The target is ABC-three component system middle component 6 from Eubacteriales, or possibly one domain of it.

Target sequence: MDYFLMSRYQSIEENIMYVSMKLYKLLDKQELHIDQLFEQYSINEDIQLNMVLEKVLYLSLTFLYSIGKITVKYNMVKRS

The binding site spans helices and loops, with basic residues, acidic residues, amides and a few hydrophobic side chains. The binder is an antibody Fv, its heavy chain (HC) and light chain (LC) each numbered sequentially.

Starting design: VH: QITLKESGPTLVKPTQTLTLTCTFSGFSDSTSLLYVSWIRQPPGKALEWLASIYKNDQKAYNPSLKSRLTVTKDTSKNQVVLTMTNMDPVDTATYYCARLERGYKWYWGQGTLVTVSS VL: DIQMTQSPSSLSTSVGDRVTITCRASQDVDDKLAWYQQKPGKAPKLLIYDADKLDSGVASRFSGSGSGTDFTFTISSLQPEDVATYFCQQRWNQPLTFGQGTKLEIK

A model of the two together, with the target as the first chain:
Amino acid sequence: MDYFLMSRYQSIEENIMYVSMKLYKLLDKQELHIDQLFEQYSINEDIQLNMVLEKVLYLSLTFLYSIGKITVKYNMVKRS
Amino acid sequence: QITLKESGPTLVKPTQTLTLTCTFSGFSDSTSLLYVSWIRQPPGKALEWLASIYKNDQKAYNPSLKSRLTVTKDTSKNQVVLTMTNMDPVDTATYYCARLERGYKWYWGQGTLVTVSS
Amino acid sequence: DIQMTQSPSSLSTSVGDRVTITCRASQDVDDKLAWYQQKPGKAPKLLIYDADKLDSGVASRFSGSGSGTDFTFTISSLQPEDVATYFCQQRWNQPLTFGQGTKLEIK
Repeated sequence: MDYFLMSRYQSIEENIMYVSMKLYKLLDKQELHIDQLFEQYSINEDIQLNMVLEKVLYLSLTFLYSIGKITVKYNMVKRS
Repeated sequence: QITLKESGPTLVKPTQTLTLTCTFSGFSDSTSLLYVSWIRQPPGKALEWLASIYKNDQKAYNPSLKSRLTVTKDTSKNQVVLTMTNMDPVDTATYYCARLERGYKWYWGQGTLVTVSS
Repeated sequence: DIQMTQSPSSLSTSVGDRVTITCRASQDVDDKLAWYQQKPGKAPKLLIYDADKLDSGVASRFSGSGSGTDFTFTISSLQPEDVATYFCQQRWNQPLTFGQGTKLEIK
């Protein structure tokens, strides 16, 4: 049954905002490989890391990058 | 039912390599990607994280001990192995393996006391 | 690494008294803070997870509160079987880190 992120929130934008906030908090005072970042998110939120979640996570990173909050180099992510 | 058990030597001489095996069963196909963590507790002291291994075989090590630690897994045997080189009497501790099941709950083995002395 | 600082390091009080232990994280750990009870020779036992949620089978006299960096663990009325060492632990990020523990005794 797929009430994963969409059933948790009313829209994809609300999902992106929530996920972005959590990812940004994970990057406090540390740089993480994308795989570790996604894995830690999935652990903290008790959500299976699957193709649907990875898509939301990637969109959330893209959002954070687009507003200048993070940088990404060689799959390493850190706050700007 | 969920079980974890640490096995390996209980007495090790200084400079020797310690190898501990965590054997587990009863875990569901959980949403957690973290497979197993190793934690130790010297007598009367705080718990200290040593290493973690993830389902995708990524590994994390305590930075102060990283040069001495290796963690590997064999998913077909439900086993995770910790190797710690150049043991010293200060490494005397109870060694635990623990595994996260569904987000928040860590299941711990009973622990095995490893004494390092000549 | 996220450092966890517990206070007090030891506490001696009477049966029936309210016990309060605090834990401070060196950075925001959201609500991913657990409290464990450990008796001599035993593995830690989970009491409280995600700051304020009681694990199943745990007595209701135990409670937790807080978020971010400051957390509190409370025993509303101390019982003789509560003599133990209590630890906080964060699971927000790796490495997992633990408070140094609070040893609780009865006068």

Initially, LC Asp28 and LC Asp30 pair with target lysines, LC Trp92 rests against target Lys25, Leu26 and Asn44, and HC reaches target Glu39, Ile43 and Asp46. All structures are modelled, and binding effects are predicted from them rather than measured. Each candidate is built on and compared with the baseline, the best design so far.

## Candidate 1

Problem: My budget only covers variants that improve binding. Does HC L33D + HC N56R qualify?

Solution: It qualifies; predicted binding goes up, and both mutations enter the baseline. HC Asn56 only grazes target Glu39, whereas arginine forms salt bridges with target Asp35 and Glu54. HC Asp33 gives up the leucine's packing against target Glu39. The new charge pairs probably outweigh that loss, though neither mutation is tested alone.

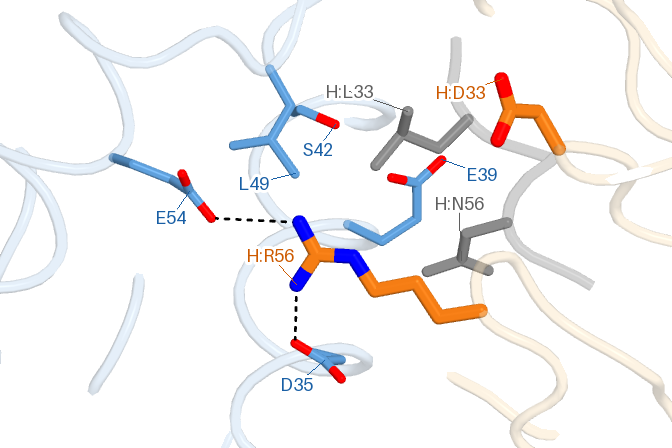
HC N56R and HC L33D near target Asp35, Glu39 and Glu54, with old side chains gray, new ones orange and target residues blue. Here and below, any dashes link polar atoms that lie close in one sampled model; the text counts only contacts that most of the models share.

## Candidate 2

Problem: Where does HC G103F + LC Q27Y + LC K32E stand relative to the baseline?

Solution: Far behind in predicted binding. In the baseline, LC Gln27 and LC Lys32 hydrogen-bond to the backbone of target Asp28 and Asn44 respectively, while HC Gly103 skims target Ile43 and Asp46. The variant cannot be placed reliably, so added bulk and reversed charge are only possible causes.

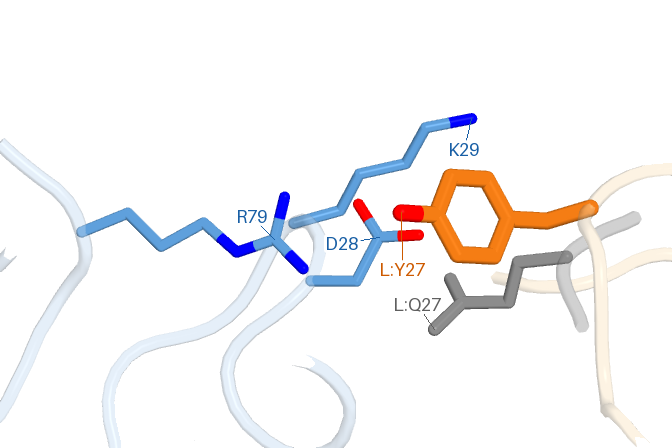
LC Q27Y, overlaid on the baseline pose, near target Asp28 and Lys29.

## Candidate 3

Problem: If HC Y54R + LC R91L + LC N93S were the only changes, would binding stay the same?

Solution: No, it is predicted to decrease. HC Arg54 trades packing on target Gln36 for contacts with target Glu39 and Gln40. LC Leu91 loses a backbone hydrogen bond to target Gln40, and the short LC Ser93 loses bonds to target Leu26 and Gln30. HC Leu100 also leaves target Ile43. Any of these changes could contribute.

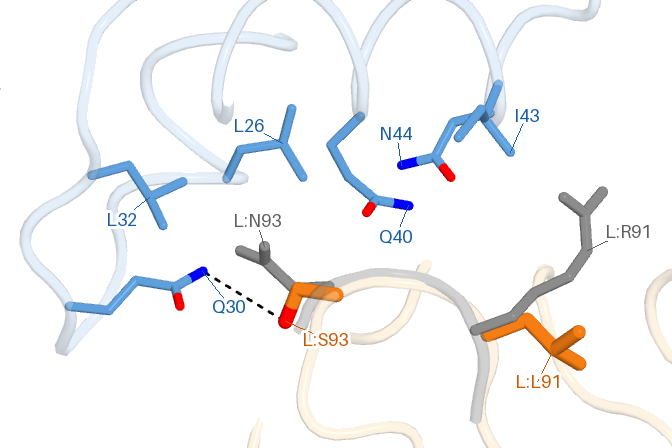
LC N93S and LC R91L beside target Leu26, Gln30 and Gln40.

## Candidate 4

Problem: Does HC Y54W qualify as an improvement?

Solution: It doesn't; computed binding goes down. The tyrosine lies against target Gln36, but tryptophan only brushes target Glu39, and HC Arg56 loses its salt bridge to target Asp35. The larger ring may fit poorly.

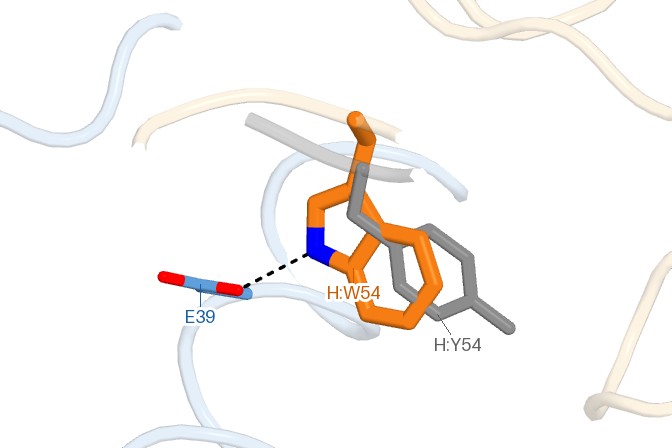
HC Y54W near target Glu39, with the old binder overlaid on the new pose.

## Candidate 5

Problem: How does HC Y54H compare with the baseline?

Solution: It is ahead in predicted binding and becomes the baseline. In place of the tyrosine's contact with target Gln36, histidine packs against target Glu39 and hydrogen-bonds to it. A compact polar ring plausibly suits that carboxylate.

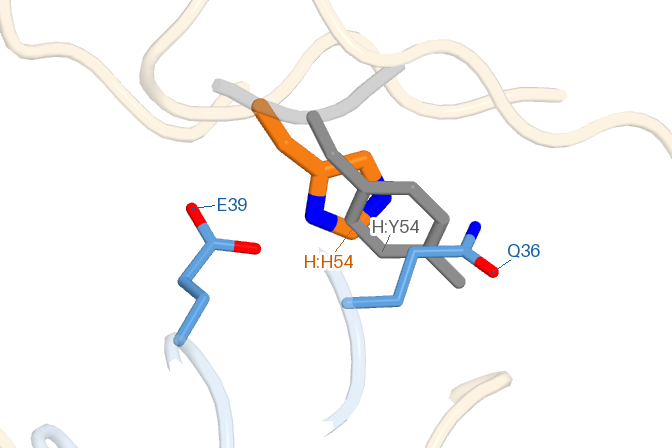
HC Y54H beside target Gln36 and Glu39.

## Candidate 6

Problem: With HC Y104S as the only difference, would binding remain the same?

Solution: Yes, it is predicted to stay about the same, so the baseline stands. Neither side chain holds a steady target contact. A few hydrogen bonds disappear elsewhere, including that from LC Asn93 to target Gln30, at no evident cost.

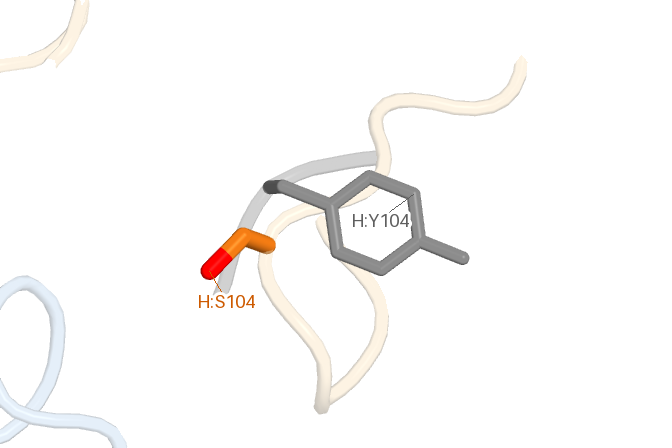
HC Y104S, with no target residue close enough to draw.

## Candidate 7

Problem: I can only fund stronger binders. Does LC D30Q make the cut?

Solution: It doesn't; predicted binding falls sharply. LC Asp30 forms salt bridges with target Lys22 and Lys25, which neutral glutamine hardly engages. Nearby LC Gln27 also loses its bond to the backbone of target Asp28. Negative charge appears important opposite these lysines.

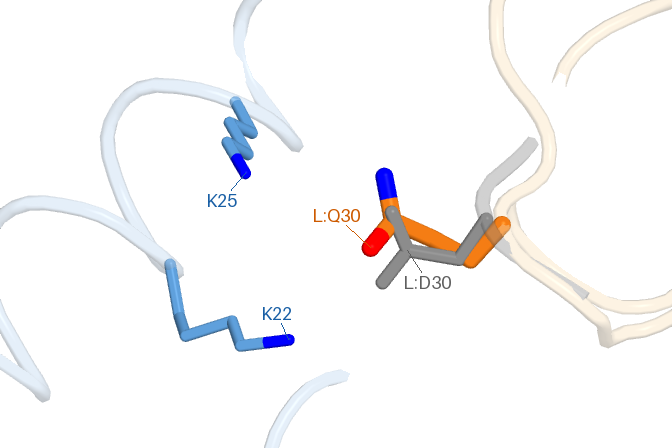
LC D30Q opposite target Lys22 and Lys25.

## Candidate 8

Problem: Where does HC G103A + LC N93T rank against the baseline?

Solution: Behind it in modelled binding. HC Ala103 gains packing on target Ile43 and Asp46. LC Thr93 keeps the hydrogen bond to target Gln30 but loses the asparagine's packing and hydrogen bond with target Leu26. That loss may dominate, although the alanine could also be unfavorable.

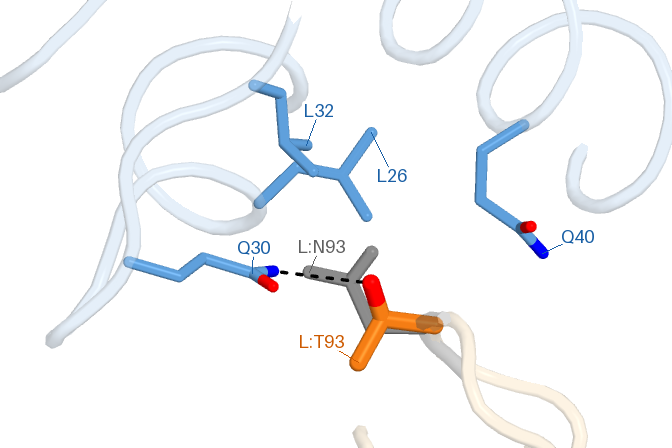
LC N93T near target Leu26 and Gln30.

## Candidate 9

Problem: Would HC H54Y + HC Y104S + LC R91Y leave binding unchanged?

Solution: No, it is predicted to increase, and all three mutations are carried forward. The restored HC Tyr54 nestles among target Gln36, Glu39, Gln40 and Ile43, hydrogen-bonding to that Gln40. HC Arg56 loses target Asp35 but gains target Glu39 and Leu49. LC Tyr91 gives up a backbone bond to target Gln40, and HC Ser104 has no steady contact.

Since histidine outranks tyrosine in candidate 5, the preference at HC 54 may depend on its surroundings. No single mutation can take the credit.

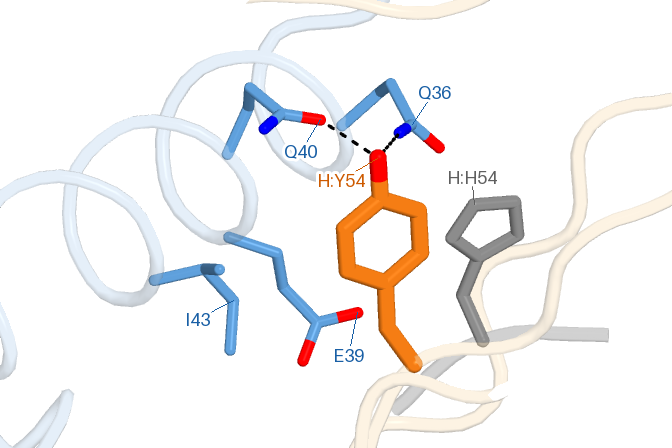
HC H54Y among target Gln36, Glu39, Gln40 and Ile43.

## Candidate 10

Problem: If only gains are worth paying for, does HC D33P qualify?

Solution: It doesn't; predicted binding is about flat, and HC Asp33 stays. Proline removes a negative charge near target Asp46, which gains a hydrogen bond from the HC Gly103 backbone. The contacts do not explain why this brings no benefit.

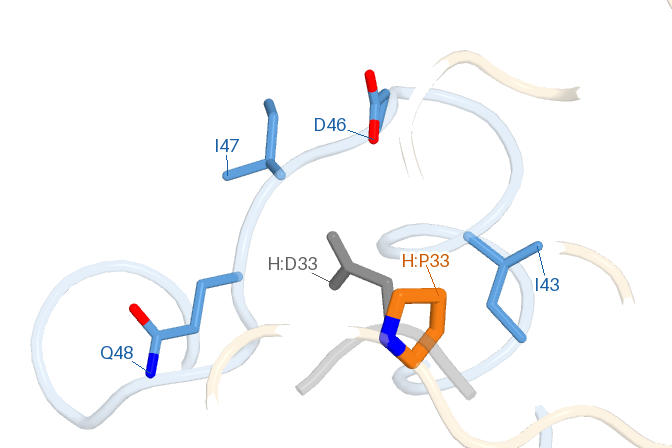
HC D33P near target Ile43, Asp46 and Gln48.

## Candidate 11

Problem: Where does LC W92T stand relative to the baseline?

Solution: Far behind in computed binding. Threonine preserves the backbone hydrogen bonds to target Gln40 and Asn44 but loses the tryptophan's packing across target Lys25, Leu26 and Asn44. The broad ring seems to provide an anchor that backbone bonds cannot replace.

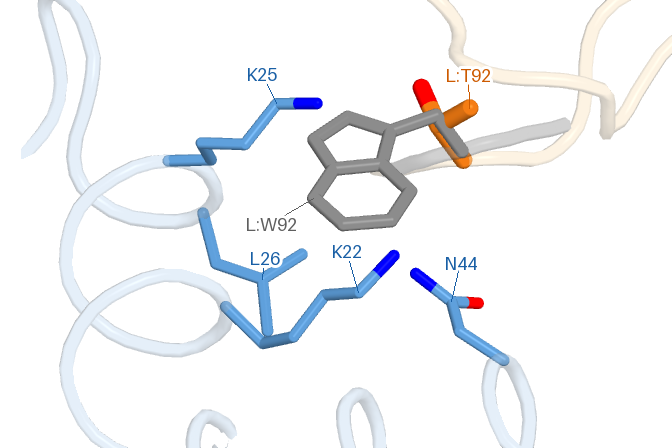
LC W92T beside target Lys25, Leu26 and Asn44.

## Candidate 12

Problem: Would binding remain the same with HC R56Y + HC G103K + LC D28I?

Solution: No, it is expected to drop steeply. The mutations remove the charges that pair HC Arg56 with target Glu54 and LC Asp28 with target Lys25, and add a long side chain near target Ile43. Lost salt bridges are a plausible cause, but there is no dependable model of this complex.

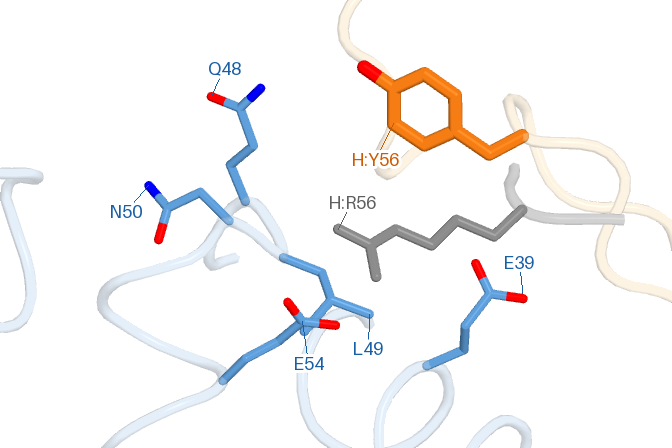
HC R56Y, overlaid on the baseline pose, near target Glu39, Leu49 and Glu54.

## Candidate 13

Problem: On the current baseline, does HC Y54W qualify as an improvement?

Solution: It doesn't; predicted binding goes far down. Tryptophan still meets target Glu39 and Ile43 but loses target Gln36 and Gln40, including the hydrogen bond. As in candidate 4, the bigger ring seems a poor match.

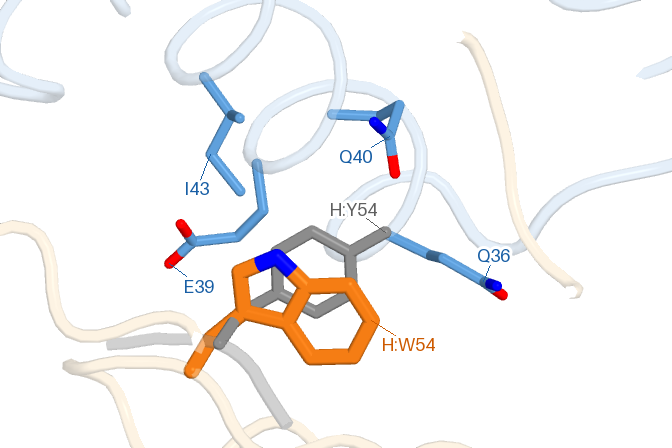
HC Y54W with target Gln36, Glu39, Gln40 and Ile43.

## Candidate 14

Problem: How does LC Q27V + LC D28E compare with the baseline?

Solution: It trails far behind in predicted binding. LC Val27 retains packing on target Asp28 and Lys29, but its side chain cannot hydrogen-bond to the target backbone. LC Glu28 keeps the salt bridge to target Lys25 without the packing. Precise polar geometry may matter here, though the two effects are not separated.

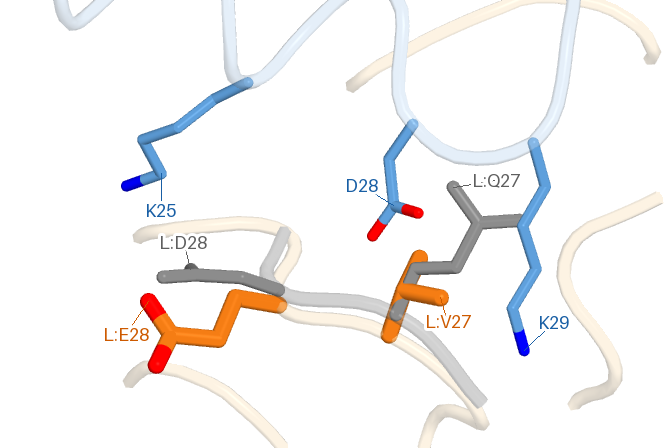
LC Q27V and LC D28E near target Lys25, Asp28 and Lys29.

## Candidate 15

Problem: If HC D33P + LC D30N + LC D31N were the only differences, would binding hold steady?

Solution: No, it is predicted to decrease. LC Asn30 loses the salt bridges to target Lys22 and Lys25. This is the likeliest cause, since LC 31 has no steady contact before or after, and HC D33P alone changes little.

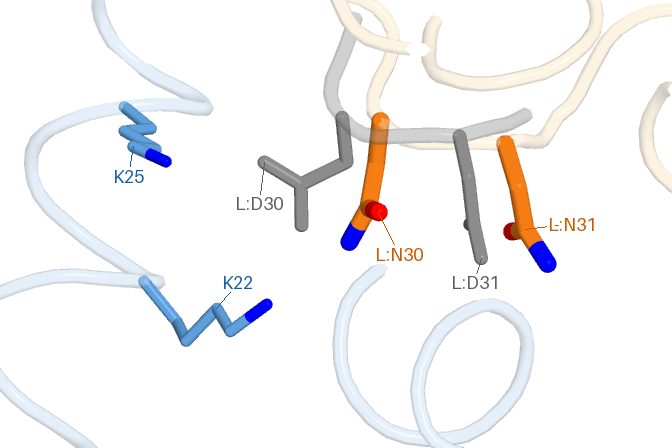
LC D30N and LC D31N near target Lys22 and Lys25.

## Candidate 16

Problem: My budget is reserved for improvements. Does HC Y35L + LC D30Y + LC Q94H qualify?

Solution: It doesn't; computed binding falls a long way. The mutations remove the HC Tyr35 ring that rests on target Ile43 and the LC Asp30 charge facing the target lysines, while LC Gln94 has only glancing contacts to lose. The variant's placement is too uncertain to interpret, but the result fits the other replacements of LC Asp30.

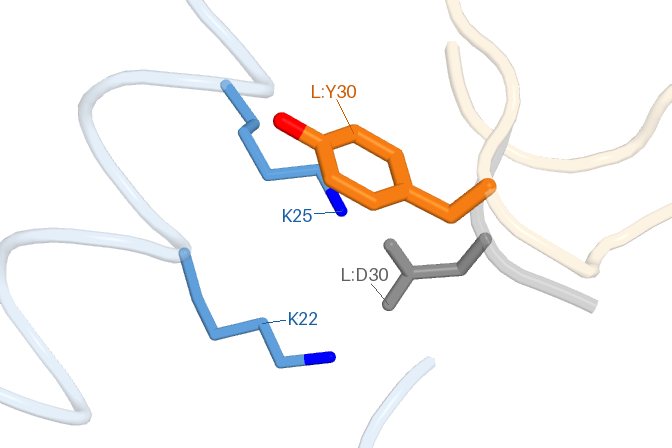
LC D30Y, overlaid on the baseline pose, near target Lys22 and Lys25.

## What the predictions favor

The best design is candidate 9, which differs from the start by HC L33D + HC N56R + HC Y104S + LC R91Y. Its predicted binding is far better than the start's, and its interface is modelled with moderate confidence.

Final design: VH: QITLKESGPTLVKPTQTLTLTCTFSGFSDSTSDLYVSWIRQPPGKALEWLASIYKRDQKAYNPSLKSRLTVTKDTSKNQVVLTMTNMDPVDTATYYCARLERGSKWYWGQGTLVTVSS VL: DIQMTQSPSSLSTSVGDRVTITCRASQDVDDKLAWYQQKPGKAPKLLIYDADKLDSGVASRFSGSGSGTDFTFTISSLQPEDVATYFCQQYWNQPLTFGQGTKLEIK

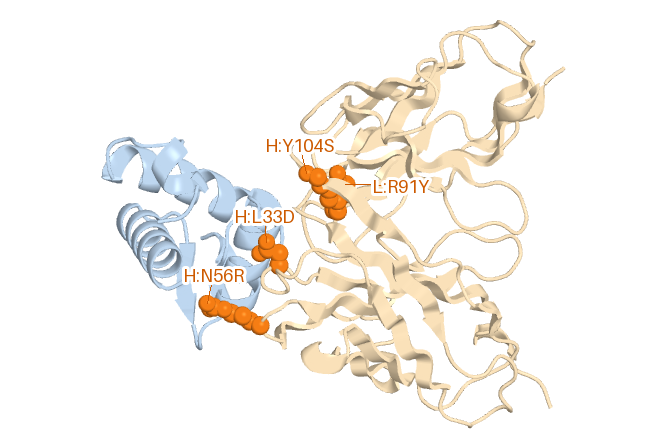
The final complex, with the target pale blue, the binder pale orange and side chains that differ from the start as orange spheres.

The predictions most clearly favor aspartate at LC 30, facing target Lys22 and Lys25, and a broad tryptophan ring at LC 92, covering target Lys25, Leu26 and Asn44. At HC 54 they favor a single ring that can hydrogen-bond near target Glu39 and Gln40: tyrosine in the final design, histidine in an earlier setting.

Combined mutations give less direct support for arginine at HC 56 near target Glu54, aspartate at LC 28 against target Lys25, and the amides of LC Gln27 and LC Asn93, which bond to the target backbone. HC 33 tolerates proline, and HC 104 takes tyrosine or serine.

The predictions argue against neutralizing LC 30, shrinking LC 92 or placing tryptophan at HC 54. Replacing HC Gly103 also calls for caution: every candidate that does so ranks lower, though always alongside other mutations.